Interviewer: The target is the A-kinase anchor protein 7-like phosphoesterase domain-containing protein from Gracilibacteria bacterium.

Target sequence: MIKTSQFIGLKQKVEYFANIFIEIKDLLGDKEKEILEFQNPLSLHITVYYLPGKTTEIENKKIKDLIDTISQQKIKISMKKLEYFGDKIAYISYDDFENLEKINNFLKSKFNEYNAIIDNSYISFIPHTTLFKIKDYGKFLQYKNDIENIVEKNIKKIQKSDFIENFHLYAVNSTFTPELQVITY

Starting minibinder sequence: MDEKLLKLFGKRLKDPVFARLFFNEDSQELANELIKALKKLVDKGASDEEIDKVFDEYQKKFLKEAGFKV

All structures and effects here are computed predictions, with nothing measured in a lab.

The first candidate carries F23I. What happens?

Designer: The binder's Phe23, in helix 2, rests against the target's Phe21, Phe38 and Pro41. With isoleucine, predicted affinity is essentially unchanged, so the parent sequence, our best so far, stays. Isoleucine keeps those contacts and adds target Lys25, though the binder's Lys14 loses its salt bridge to target Glu15. Another sizeable hydrophobic residue can apparently cover this patch.

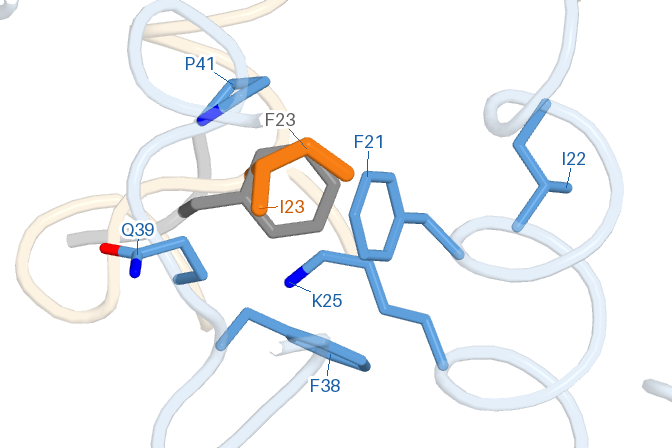
F23I beside target Phe21, Phe38 and Pro41, with the old side chain gray, the new one orange and target residues blue. Throughout, dashed lines are the polar contacts of just the one model drawn; the text goes by what most predictions agree on, which may be fewer bonds.

Interviewer: What about its neighbor, with F22M?

Designer: The binder's Phe22 touches target Ile22 and Lys25. This candidate is predicted to bind far more tightly and becomes the parent sequence. Met22 gives up Ile22 but stays against Lys25, now also hydrogen bonding to it through the backbone. The flexible side chain may let the backbone settle better than the rigid ring does.

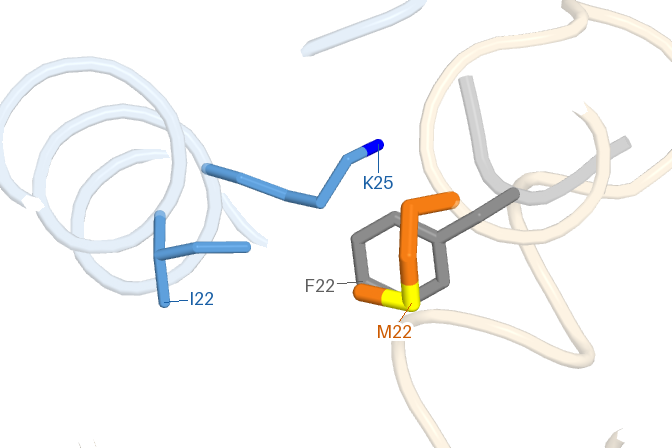
F22M with target Ile22 and Lys25.

Interviewer: How do A19K and F23M fare together?

Designer: In helix 2, Ala19 touches target Leu42, while Phe23 now meets target Phe21, Ile22, Lys25, Phe38 and Pro41. The calculation strongly disfavors the pair, and it is dropped. No reliable bound arrangement emerges, so the new contacts are unknown. Lysine might be too long for its site, but neither mutation can be blamed individually.

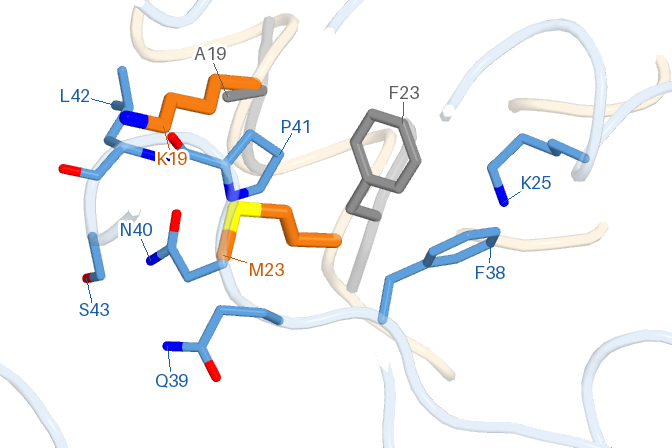
A19K and F23M laid onto the earlier design's pose, near target Phe38, Asn40, Pro41 and Leu42.

Interviewer: And G10A with A19S?

Designer: Gly10, in helix 1, only grazes target Glu15 and Ala18, and Ala19 lies against target Leu42. Predicted affinity increases, and both mutations are carried forward. Ser19 keeps the Leu42 contact and adds a hydrogen bond to target Asn40, while Ala10 remains peripheral. The new bond may help, as may alanine's greater preference for helices, but their contributions cannot be separated.

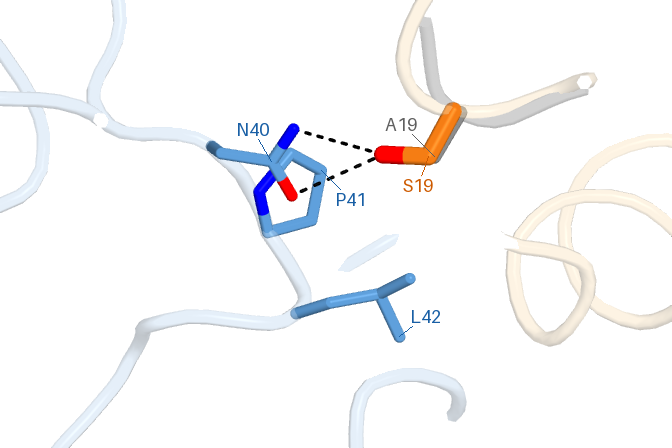
A19S with target Asn40, Pro41 and Leu42.

Interviewer: What does A31S do in helix 3?

Designer: Ala31 is just within reach of target Lys25. With serine, the modelled interaction gets stronger, making this the parent sequence. The hydroxyl hydrogen bonds to Lys25, and the binder's Phe23 and Ile35 regain contacts with target Ile22 and Asp26, respectively. The likely benefit is a polar partner for the lysine with little added bulk.

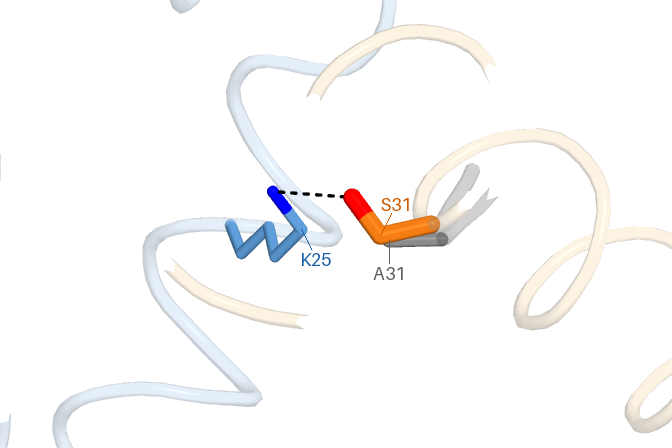
A31S with target Lys25.

Interviewer: Back in helix 2, what about R20Q?

Designer: Arg20 hydrogen bonds to the backbone of target Phe176 and leans on target Pro178. Predicted binding stays about level, so the parent sequence keeps arginine. Glutamine retains the proline contact without the hydrogen bond, which suggests that this bond contributes little.

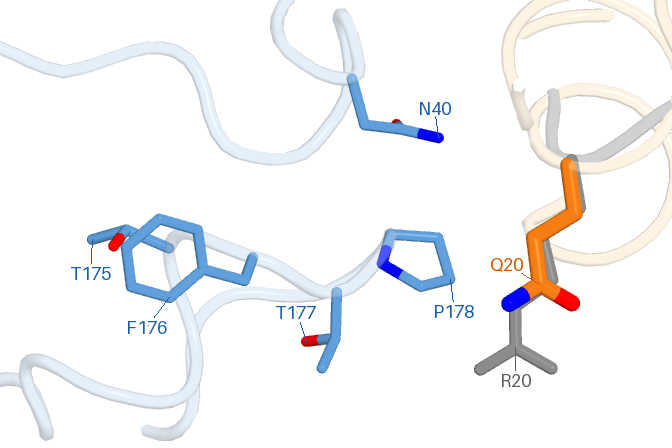
R20Q near target Phe176, Thr177 and Pro178.

Interviewer: How does the candidate with E25L do?

Designer: Glu25, in a binder loop, touches target Lys33 and forms a salt bridge with target Lys135, but also sits near the like-charged target Glu37. Leucine is predicted to diminish binding greatly and is not kept. It contacts Lys33 and Glu37 but cannot pair with Lys135. That salt bridge probably matters more than relief from the nearby repulsion.

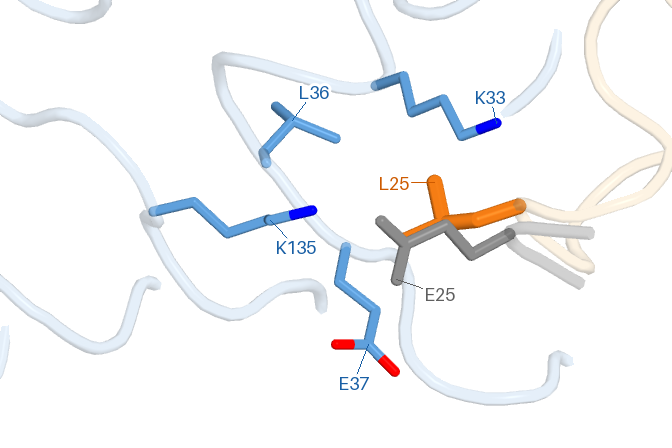
E25L among target Lys33, Glu37 and Lys135.

Interviewer: What happens with S19I?

Designer: The binder's Ser19 bonds to target Asn40 and touches target Leu42. Predicted affinity decreases sharply, so serine stays. Isoleucine reaches target Pro41 as well as Leu42, but has no hydroxyl for Asn40. Since alanine also lacks one and is tolerated in earlier candidates, the branched bulk may be part of the cost.

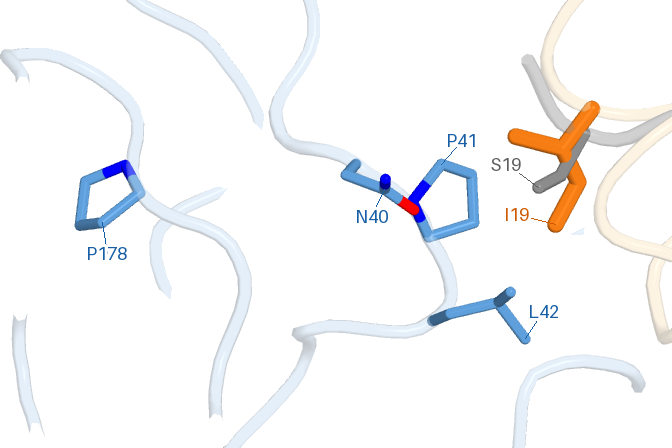
S19I with target Asn40, Pro41, Leu42 and Pro178.

Interviewer: And F9Y, in helix 1?

Designer: Phe9 sits against target Ile22. The calculation has no real preference between the two rings, and the parent sequence is unchanged. Tyrosine makes the same contact, so the ring presumably does the work, with the added hydroxyl finding no partner on the target.

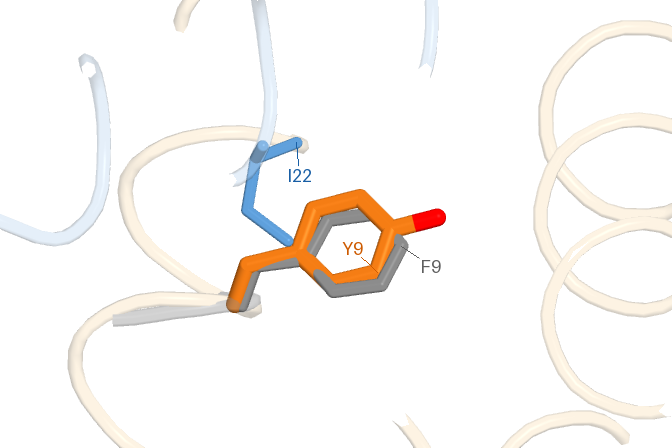
F9Y with target Ile22.

Interviewer: What comes of combining K14L and R20K?

Designer: Lys14, in helix 1, lies along target Val14 and Glu15, while Arg20 meets target Phe176 and Pro178. This candidate is predicted to bind far more weakly and is set aside. Its placement on the target is too uncertain for contacts to explain the result, and either mutation could be responsible.

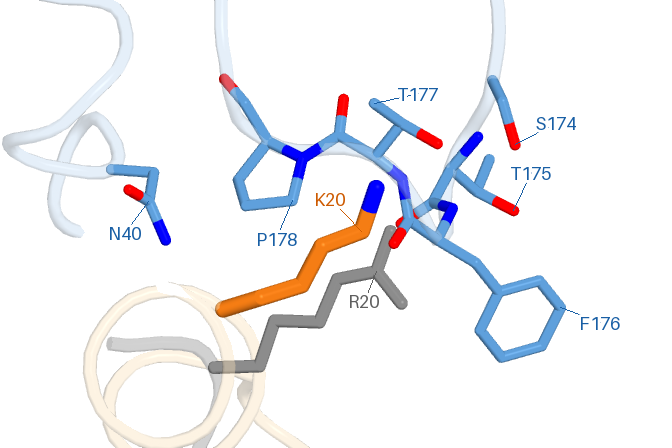
R20K laid onto the earlier design's pose, near target Phe176 and Pro178.

Interviewer: What about K14P alone?

Designer: Again the binder's Lys14 starts against target Val14 and Glu15. The modelled interaction gets weaker, so lysine remains. Proline keeps only the Val14 contact, and farther away the binder's Ile35 and Lys39 lose close packing with target Asp26. Proline's short reach may contribute, as may the constraint its ring places on a helical backbone.

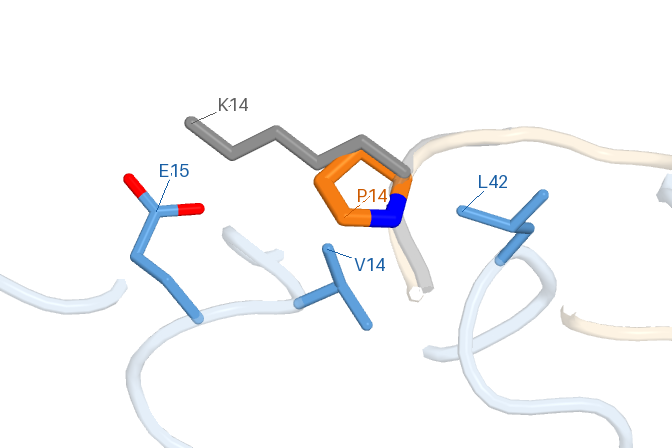
K14P with target Val14, Glu15 and Leu42.

Interviewer: How about F23V together with K36Q?

Designer: The binder's Phe23 fills the patch around target Phe21, Phe38 and Pro41, and Lys36, in helix 3, forms a salt bridge with target Asp30. There is a large decrease in predicted affinity, and neither mutation is kept. The complex cannot be modelled with confidence. Valine may be too small for the patch, and glutamine lacks the charge for Asp30, but their shares are unknown.

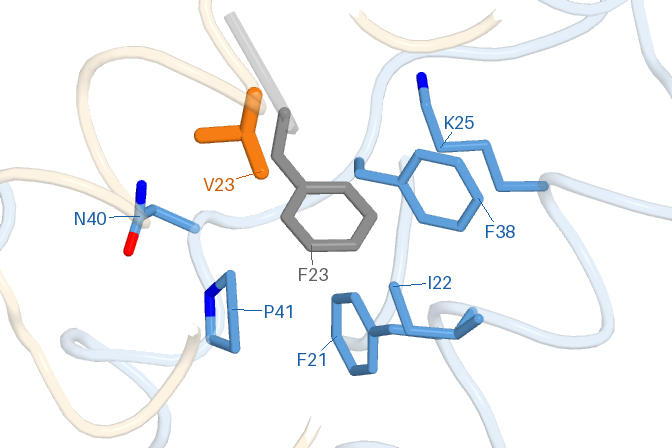
F23V laid onto the earlier design's pose, near target Phe21, Ile22, Phe38 and Pro41.

Interviewer: What do A10E and K14E do?

Designer: The binder's Ala10 brushes target Ala18, and its Lys14 contacts target Val14 and Glu15. The pair is heavily disfavored by the calculation, so the parent sequence stands. Glu10 touches target Glu15 and Ala18, while Glu14 keeps Val14 but brings its negative charge close to Glu15. Repulsion is a plausible cause, although neither mutation is tested alone.

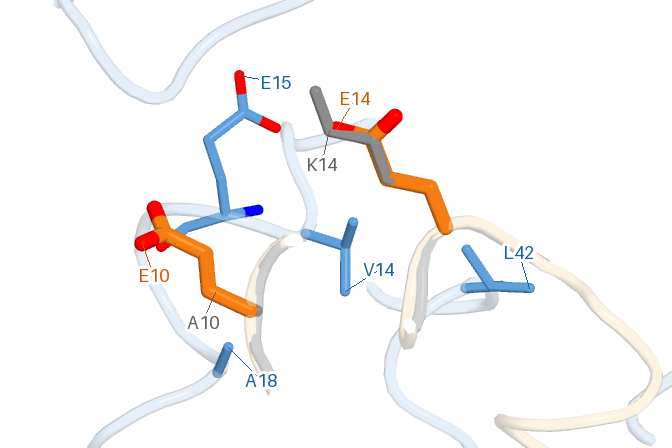
A10E and K14E with target Val14, Glu15 and Ala18.

Interviewer: And S31E?

Designer: The binder's Ser31 hydrogen bonds to target Lys25. With glutamate, the modelled interaction gets much weaker, and serine is retained. Glu31 does form salt bridges with target Lys25 and Lys33, but it also approaches target Glu32, and the binder's Glu25 loses its Lys33 contact. Repulsion and extra bulk may outweigh the new charge pairs.

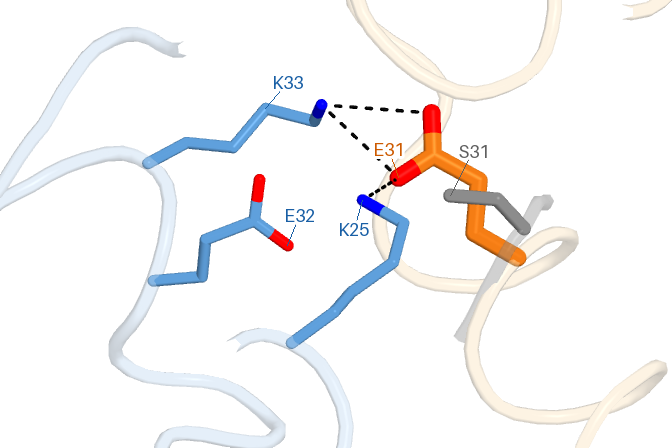
S31E among target Lys25, Glu32 and Lys33.

Interviewer: What is the effect of L6Y?

Designer: Leu6, in helix 1, nestles against target Asn19, Ile22 and Glu23. The candidate is predicted to bind much more weakly, so leucine stays. Tyrosine touches only Asn19, and the binder's Leu13 also loses target Ile22. The larger ring probably fits poorly and disturbs the hydrophobic cluster around that isoleucine.

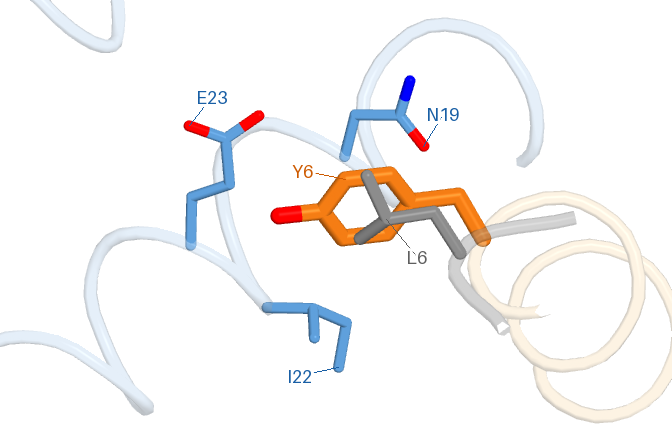
L6Y with target Asn19, Ile22 and Glu23.

Interviewer: Which design comes out best overall?

Designer: The one carrying G10A, A19S, F22M and A31S. It is predicted to bind far more tightly than the starting design, and its interface is modelled with confidence.

Final sequence: MDEKLLKLFAKRLKDPVFSRLMFNEDSQELSNELIKALKKLVDKGASDEEIDKVFDEYQKKFLKEAGFKV

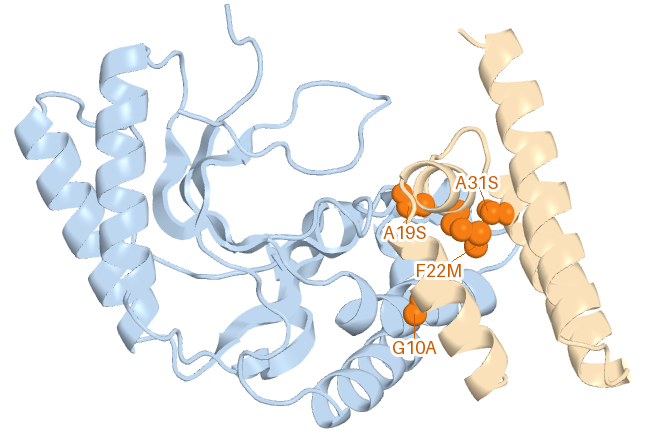
The whole final complex, with the target pale blue, the binder pale orange and side chains that differ from the start as orange spheres.

Interviewer: So what does this target want from a binder?

Designer: The predictions favor a hydrophobic center, with the binder's Leu6, Phe9 and Leu13 around target Ile22, and Phe23 against target Phe21, Phe38 and Pro41. Tyrosine is tolerated at binder position 9, as is isoleucine at 23 in the starting design, while position 22 strongly prefers methionine to phenylalanine.

Beside that center, they favor small hydrogen-bonding residues: Ser31 for target Lys25, and Ser19, which arrives together with Ala10, for target Asn40. At the rim, the favored design keeps complementary charges, with Glu25 facing target Lys135, Lys14 near target Glu15, and Lys36 and Lys39 facing target Asp30 and Asp26. Position 20 accepts glutamine as readily as arginine.

The predictions argue against tyrosine at binder position 6, proline at 14, isoleucine at 19, leucine at 25 and paired glutamates at 10 and 14. They also disfavor glutamate at 31, where a small hydroxyl suits the target better than a longer side chain offering salt bridges.